# Tuning a minibinder against a BrnT family toxin

The target, a bacterial BrnT family toxin: MLSFAWDDRKAAANLAKHGVGFTEATEAFHDPYGVELIDDRFDYGEDRFIIIAMARNRCLTVAYAESNDAVRLISARPSTRTEQDAYFKAQG

The starting binder, 93 residues long: SPAFRIGVNRAKLATYEAFVRDNGIDDPEIADLLAQLRVLMARLDEQQARGAADAEIAATAQEFEDIARPLQKLLREKLPDFFDFFDRHMGNN

Predicted starting complex, target first:
Amino acid sequence: MLSFAWDDRKAAANLAKHGVGFTEATEAFHDPYGVELIDDRFDYGEDRFIIIAMARNRCLTVAYAESNDAVRLISARPSTRTEQDAYFKAQG
Amino acid sequence: SPAFRIGVNRAKLATYEAFVRDNGIDDPEIADLLAQLRVLMARLDEQQARGAADAEIAATAQEFEDIARPLQKLLREKLPDFFDFFDRHMGNN
């Protein structure tokens, strides 16, 4: 069972900026075909990851960290065309 | 959880395999790192099947991730269009 955590103020900002609620973003983690990458753009002082996966209605790109057996959501947005292409190519 | 971490690492390996396959990457260093990841993934699968202790799984998963990081950096060099585009659109939240 996956547990999710997030900062409510960041969830509200993410919804305003990207049109994606963090509750919808949690659905991406149940897609067995999700594309997984390390978020190695910066030294965040913690390990961060990215999943590109289908939520119920659309492909989302979700940045997250794992801590104490919980998935901490950092940001979520609709996937770009390039990311969607990677997602569908991975399915073969 | 250990099952989640195993699943995430399996997805990373599949992602890297697809990038190499779909872009015709023929780089011996990338191939060597992928071979190492395949060995570690098989070990994670064996550990999961026999119900290995969480600490044992965590150590193997960490080994996997320590190899995946340099592999992903090499893939960035081979696939600048994907990774530059991805970086520009990843969250600044």

The site centres on the target strand from Val35 to Ile38. Around it lie acidic residues (Asp40, Asp47, Glu66) and two nonpolar patches, one including Leu2, Phe29 and Val71, the other Leu37, Ile50 and Ile52. The binder meets this surface with helices 1, 3 and 4.

All structures and outcomes here are computed predictions, unverified by experiment. Each variant is made from the reference, meaning the best design so far, and compared with it. Below, residues belong to the binder unless marked as the target's.

## 1. Tyr16→Ala/Asn93→Gln

Where does Tyr16→Ala/Asn93→Gln land relative to the starting reference?

Prediction: Far below it. Tyr16 in helix 1 only grazes target Leu37 and Ile38, while the terminal Asn93 hydrogen-bonds to target His18 and touches target Ser75. With the ring removed and the amide lengthened, no reliable complex emerges, and neither edit can be singled out.

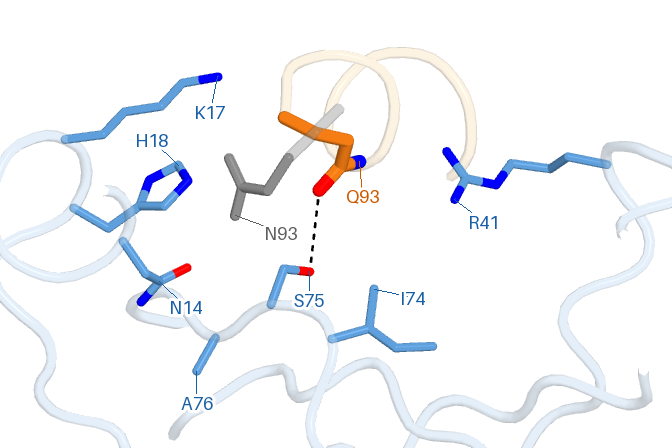
Asn93→Gln near target His18 and Ser75, with the old side chain gray, the new one orange and target residues blue. These views use one predicted model apiece and draw its polar contacts as dashes; a bond that most other predictions lack is treated as absent in the text.

## 2. Asp22→Asn

Consider Asp22→Asn. Does it raise, lower or preserve predicted binding?

Prediction: It raises it. Asp22 in helix 1 hardly reaches target Lys89, whereas asparagine rests against that residue and hydrogen-bonds to its backbone. An amide can donate a hydrogen bond that a carboxylate cannot, which may explain the gain. This variant becomes the reference.

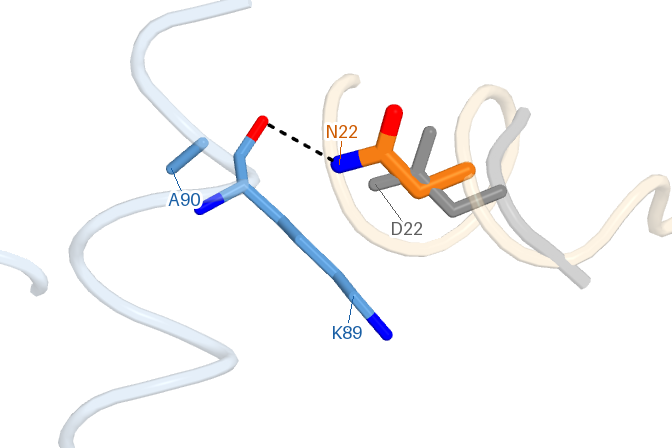
Asp22→Asn beside target Lys89 and Ala90.

## 3. Phe4→Met/Arg76→Tyr

How does modelled binding shift, if at all, with Phe4→Met/Arg76→Tyr?

Prediction: Sharply downward. Phe4 in helix 1 nestles among target Leu2, Phe29, Tyr64, Glu66 and Val71, and Arg76 in helix 3 forms a salt bridge with target Asp40. The variant cannot be placed with confidence. Losing the ring, the charge or both could be responsible.

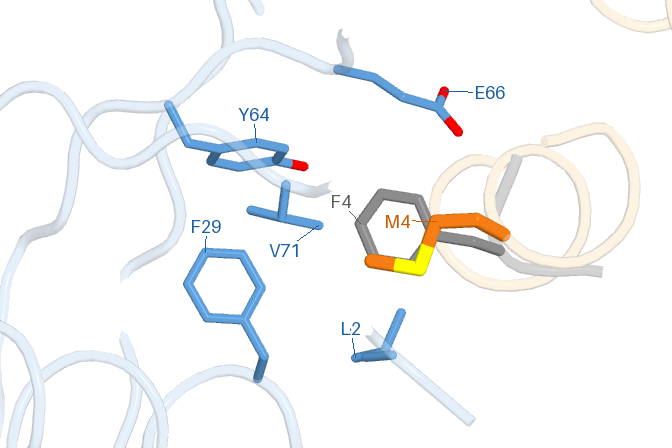
Phe4→Met, overlaid on the reference pose, among target Leu2, Phe29, Tyr64 and Val71.

## 4. Val8→Tyr/Phe86→Ile

Is binding expected to rise after Val8→Tyr/Phe86→Ile?

Prediction: No, it falls steeply. Val8 in helix 1 touches target Glu36, and Phe86 in helix 4 lies against target Ile50 and Glu83. One edit adds bulk and the other adds a branch next to the backbone, which helices tend to disfavor. No dependable arrangement remains to show which matters.

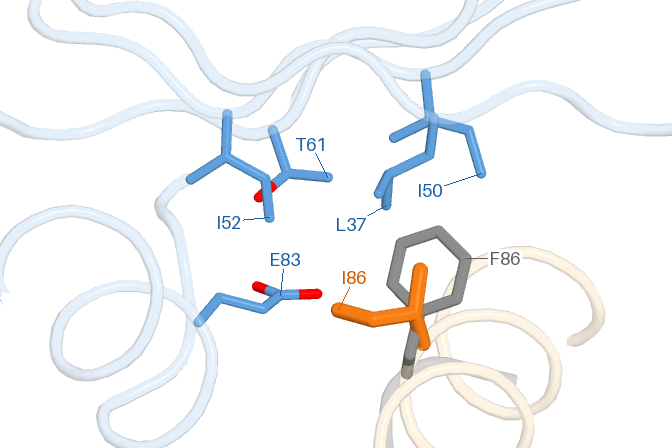
Phe86→Ile near target Leu37, Ile50 and Glu83.

## 5. Ala68→Trp

Where does Ala68→Trp stand against the reference?

Prediction: Far below it. Ala68 in helix 3 just brushes target Ile38, and tryptophan here leaves the binding mode uncertain. Since this edit stands alone, a reasonable inference is that the position has no room for a large ring. Light contact need not mean free space.

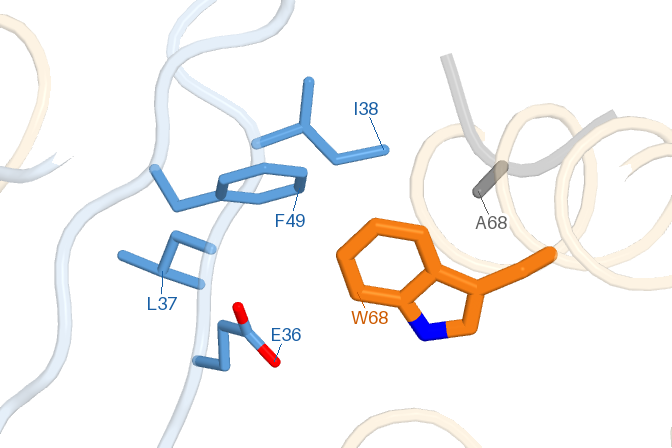
Ala68→Trp near target Ile38 and Phe49.

## 6. Thr15→Ile/Lys73→Asn

Consider Thr15→Ile/Lys73→Asn. Does it strengthen, weaken or preserve predicted binding?

Prediction: It weakens it greatly. Thr15 in helix 1 touches target Val35 and Leu37 and hydrogen-bonds to the backbone of target Glu36. Lys73 in helix 3 pairs with target Asp40. The edits remove a hydroxyl and a positive charge, and either loss might explain why no convincing complex appears.

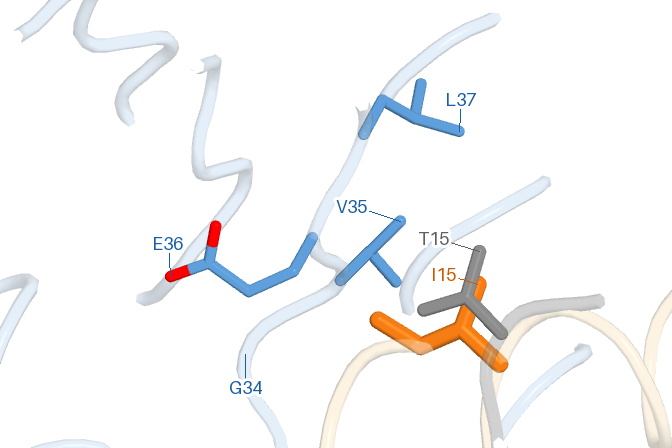
Thr15→Ile, overlaid on the reference pose, beside target Val35, Glu36 and Leu37.

## 7. Lys12→Asn/Phe82→Trp

Can you tell how computed binding shifts with Lys12→Asn/Phe82→Trp?

Prediction: It shifts downward. In helix 1, Lys12 lies along target Glu36 and Ile38, and asparagine trades that packing for a hydrogen bond to the former's backbone. In helix 4, Phe82 meets target Leu37, Thr82, Glu83 and Ala86, of which tryptophan keeps only the last. Phe4 also loses target Phe29. The lost packing appears to outweigh the contacts gained here and nearby.

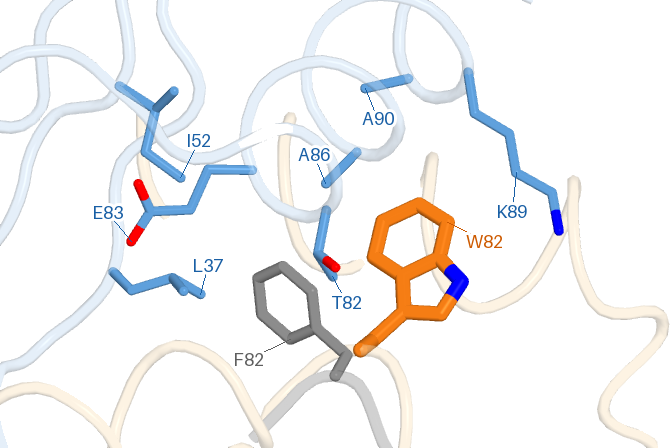
Phe82→Trp near target Leu37, Thr82, Glu83 and Ala86.

## 8. Ser1→Tyr/Tyr16→Trp

Does predicted binding rise after Ser1→Tyr/Tyr16→Trp?

Prediction: No, it drops a long way. Ser1 hydrogen-bonds to target Glu66 through its own backbone, and Tyr16 only skims target Leu37 and Ile38. Both edits add bulk, and the variant finds no trustworthy placement. The old contacts do not explain so large a loss.

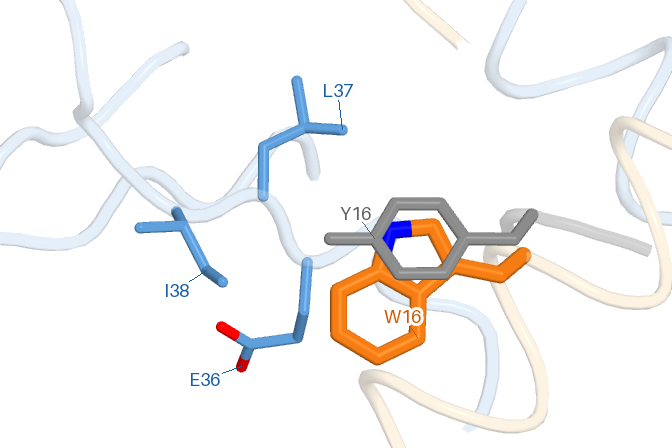
Tyr16→Trp near target Glu36, Leu37 and Ile38.

## 9. Ala11→Leu/Phe82→Asn

Where does Ala11→Leu/Phe82→Asn land relative to the reference?

Prediction: Far below it. Ala11 in helix 1 sits against target Glu36, where leucine may be too large. Asparagine at position 82 replaces the ring touching target Leu37 and Ala86 with a small polar group. With no reliable complex, either edit remains a plausible cause.

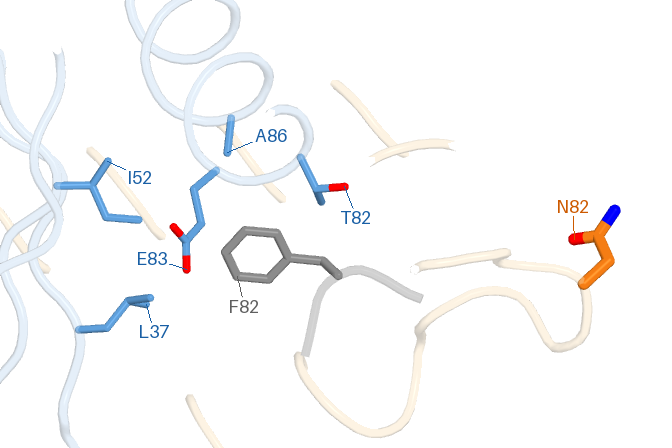
Phe82→Asn, overlaid on the reference pose, near target Leu37, Ile52 and Ala86.

## 10. Arg76→Asn/Met90→Ile

Consider Arg76→Asn/Met90→Ile. Does it raise, lower or preserve modelled binding?

Prediction: It lowers it severely. Asparagine cannot reproduce the salt bridge from Arg76 to target Asp40. Met90 in helix 4 reaches target Arg41, Ile50 and Thr61, a fit that the shorter, stiffer isoleucine may miss. The variant's placement is too uncertain to test either idea.

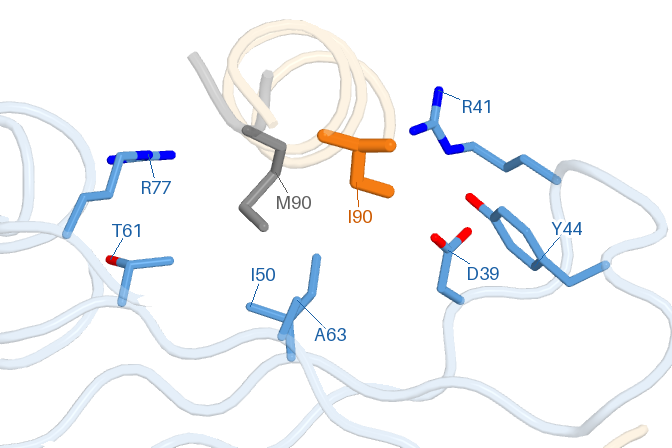
Met90→Ile near target Arg41, Ile50 and Thr61.

## 11. Ala11→Val/Phe86→Val

How does predicted binding move, if at all, with Ala11→Val/Phe86→Val?

Prediction: Steeply downward. Ala11 touches target Glu36 and Phe86 touches target Ile50 and Glu83, but the variant has no well-defined complex. Valine could crowd the first site or underfill the second, and its branching is a poor match for either helix.

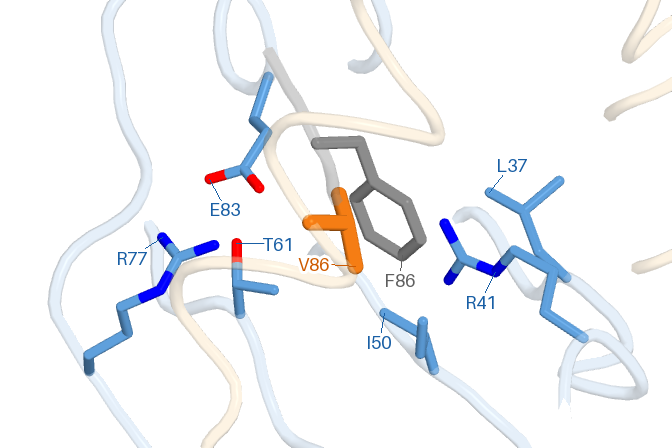
Phe86→Val near target Leu37, Ile50 and Glu83.

## 12. Ala14→Arg/Asn23→Asp

Is binding expected to rise after Ala14→Arg/Asn23→Asp?

Prediction: Yes, it rises. Neither helix 1 position has a lasting target contact beforehand. Arg14 now hydrogen-bonds to the backbone of target Pro32 and Gly34 and leans on target Tyr33, while Asp23 stays out of contact. Arginine's reach and hydrogen-bond donors suit an exposed loop backbone, though the pairing leaves its share unproven. Both edits are carried forward.

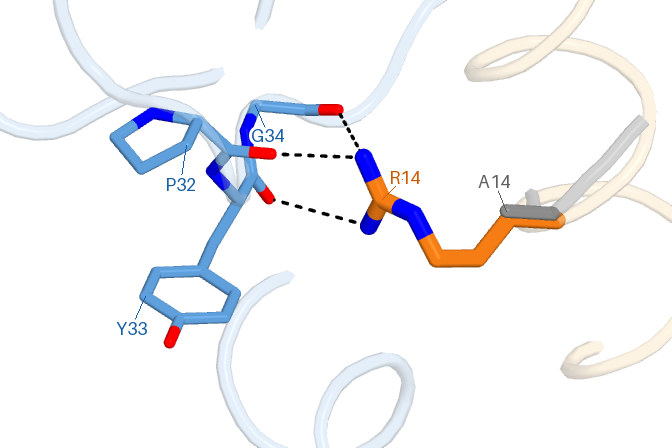
Ala14→Arg beside target Pro32, Tyr33 and Gly34.

## 13. Val8→Arg/Lys12→Leu

Where does Val8→Arg/Lys12→Leu stand against the reference?

Prediction: Above it. Arg8 keeps valine's contact with target Glu36, reaches target Phe49 and forms a salt bridge with target Glu66. Leu12 retains target Glu36 and Ile38 while exchanging target Phe49 for target Leu37. Together, the edits seem to put charge where it has a partner and nonpolar surface against the strand. Both enter the reference.

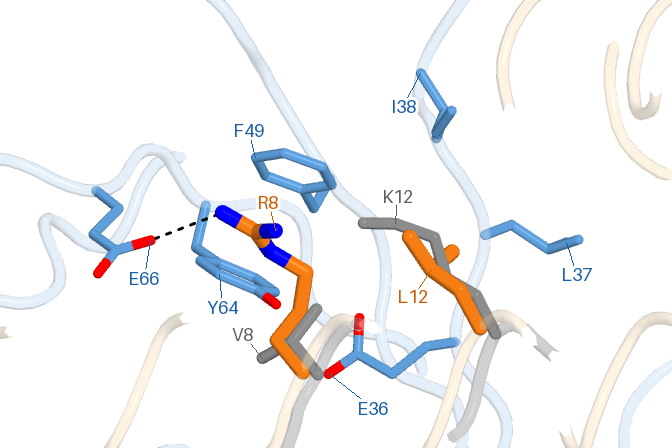
Val8→Arg/Lys12→Leu near target Glu36, Leu37, Ile38, Phe49 and Glu66.

## 14. Phe85→Asp/Phe86→Leu

Consider Phe85→Asp/Phe86→Leu. Does it raise, lower or preserve computed binding?

Prediction: It raises it. In helix 4, Asp85 keeps the ring's contacts with target Thr80 and Thr82 and adds a hydrogen bond to the former, despite the like charge of target Glu83 nearby. Leu86 holds target Ile50 but releases target Glu83, and Phe82 gains target Ile52. Leucine may suit this helix better than isoleucine or valine, although each comes with a different partner edit. This variant is the new reference.

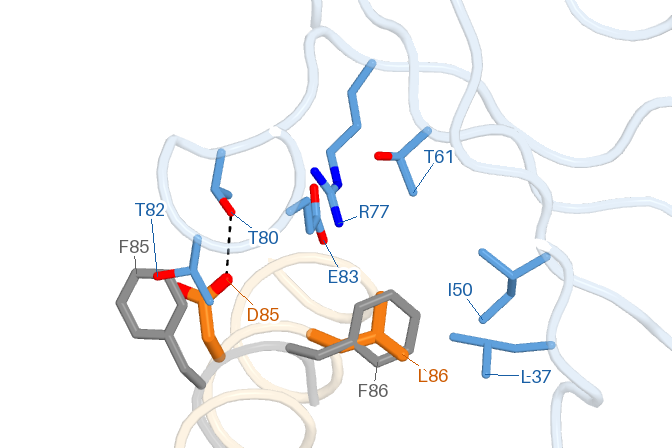
Phe85→Asp/Phe86→Leu near target Ile50, Thr80, Thr82 and Glu83.

## 15. Phe19→Asn/Phe82→Glu

Can you tell how modelled binding shifts with Phe19→Asn/Phe82→Glu?

Prediction: It shifts downward. Phe19 in helix 1 and Phe82 both cover target Leu37, and Phe82 also meets target Ile52, Glu83 and Ala86. Neither polar replacement keeps a stable contact, suggesting that this largely hydrophobic patch needs nonpolar partners.

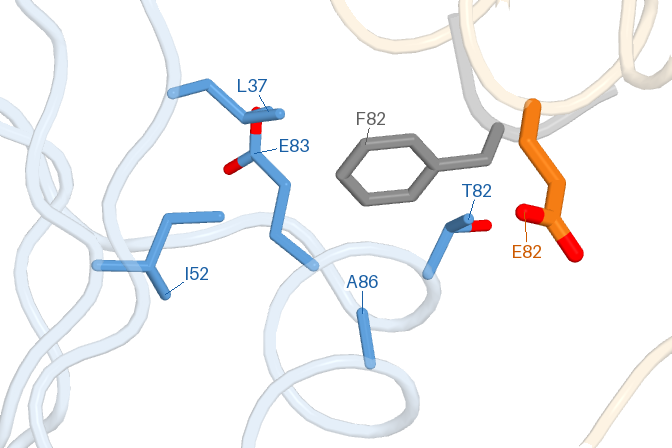
Phe82→Glu near target Leu37, Ile52, Glu83 and Ala86.

## 16. Asn93→Lys

Does predicted binding rise after Asn93→Lys?

Prediction: No, it stays flat. In the current reference, Asn93 no longer holds the target consistently, and lysine does no better. A charge without a partner probably adds little, and Asn93 stays.

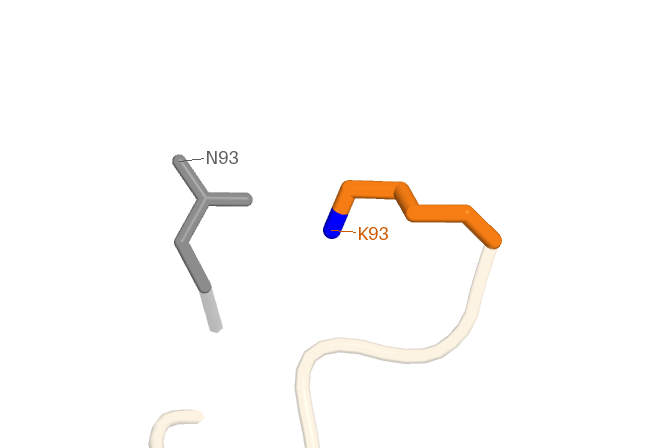
Asn93→Lys, with the old binder overlaid on the new pose and no target residue near enough to draw.

## 17. Arg8→Ala/Phe83→Ile

Where does Arg8→Ala/Phe83→Ile land relative to the reference?

Prediction: Far below it. Ala8 gives up the salt bridge to target Glu66 and the contact with target Phe49, merely grazing target Glu36 and Tyr64. In helix 4, Ile83 loses the ring's contact with target Leu37. Lys73 also parts from target Asp40, so the damage appears to span all three interface helices.

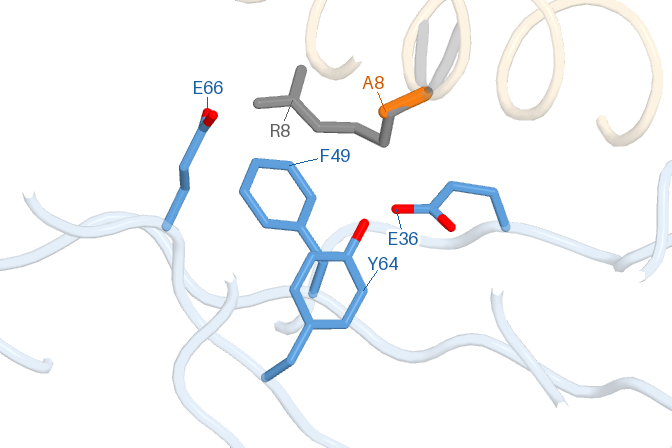
Arg8→Ala near target Glu36, Phe49, Tyr64 and Glu66.

## 18. Phe4→Leu/Asp85→Met

Consider Phe4→Leu/Asp85→Met. Does it strengthen, weaken or preserve predicted binding?

Prediction: It roughly preserves it. Leu4 keeps target Leu2, Glu66 and Val71 but misses target Phe29 and Tyr64. Met85 still touches target Thr82, shedding both the hydrogen bond to target Thr80 and the like charge near target Glu83. The edits may each be mild or may cancel. Neither is kept.

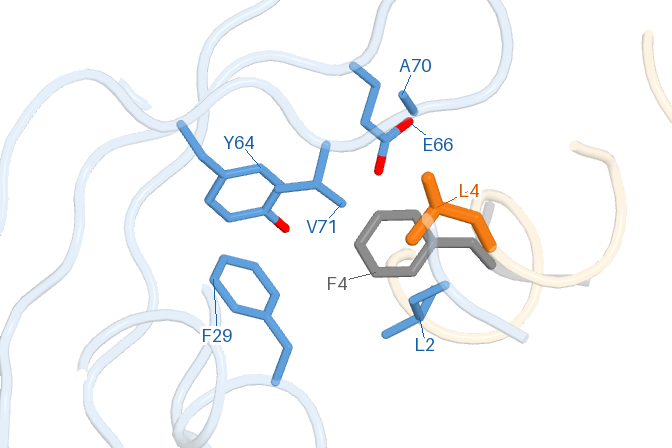
Phe4→Leu among target Leu2, Phe29, Tyr64 and Val71.

## 19. Arg14→Lys/Asn93→Leu

How does computed binding shift, if at all, with Arg14→Lys/Asn93→Leu?

Prediction: It stays about level. Lys14 loses arginine's hydrogen bonds to the backbone of target Pro32 and Gly34, while Leu93 brings the previously free tail against target His18 and Ser75. The gain may offset the loss, and the reference is unchanged.

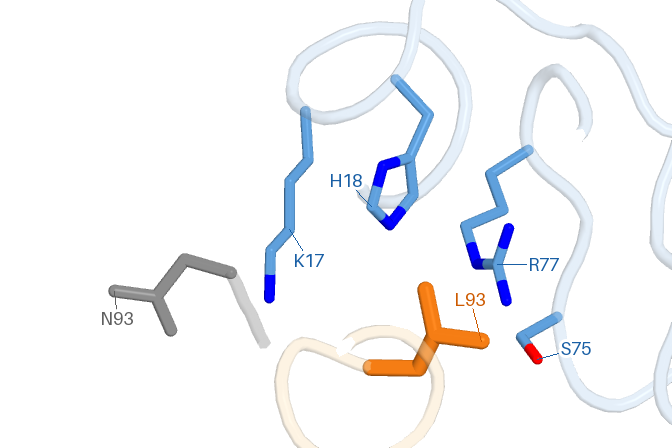
Asn93→Leu near target His18 and Ser75, with the old binder overlaid on the new pose.

## What the predictions favor

The best design carries Val8→Arg/Lys12→Leu/Ala14→Arg/Asp22→Asn/Asn23→Asp/Phe85→Asp/Phe86→Leu. It is predicted to be far better than the start, with a confidently modelled interface.

Its sequence: SPAFRIGRNRALLRTYEAFVRNDGIDDPEIADLLAQLRVLMARLDEQQARGAADAEIAATAQEFEDIARPLQKLLREKLPDFFDDLDRHMGNN

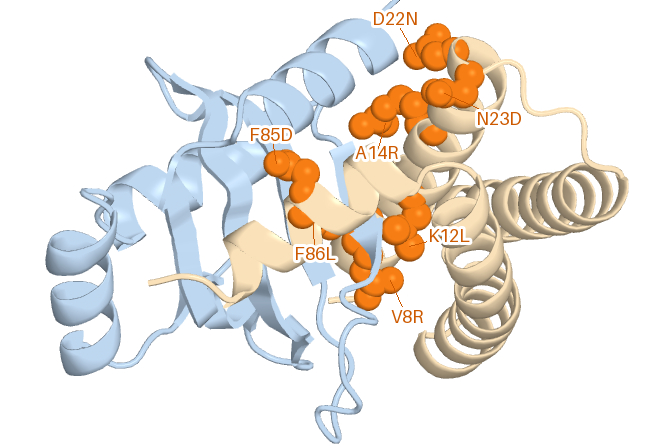
The final complex, with the target pale blue, the binder pale orange and side chains that differ from the start as orange spheres.

Because most edits come in pairs, preferences at single positions are largely inferred. Along the target's central strand, the predictions favor a small Ala11, a nonpolar Leu12 and the hydroxyl of Thr15. Nearby, Arg14 and Asn22 supply hydrogen bonds to exposed target backbone. They also favor positive side chains opposite the target's acids: Arg8 for target Glu66, Arg69 for target Asp47, and Lys73 and Arg76 for target Asp40.

For the nonpolar surfaces, they favor phenylalanines at 19, 82 and 83 around target Leu37, Leu86 and Met90 over target Ile50, and phenylalanine or perhaps leucine at 4. Positions 85 and 93 look more permissive. They argue against a bulky ring at 68, enlarging Ala11, replacing Tyr16, polar residues or tryptophan at 82, valine or isoleucine at 86, and removing the charges that face target Asp40 and Glu66.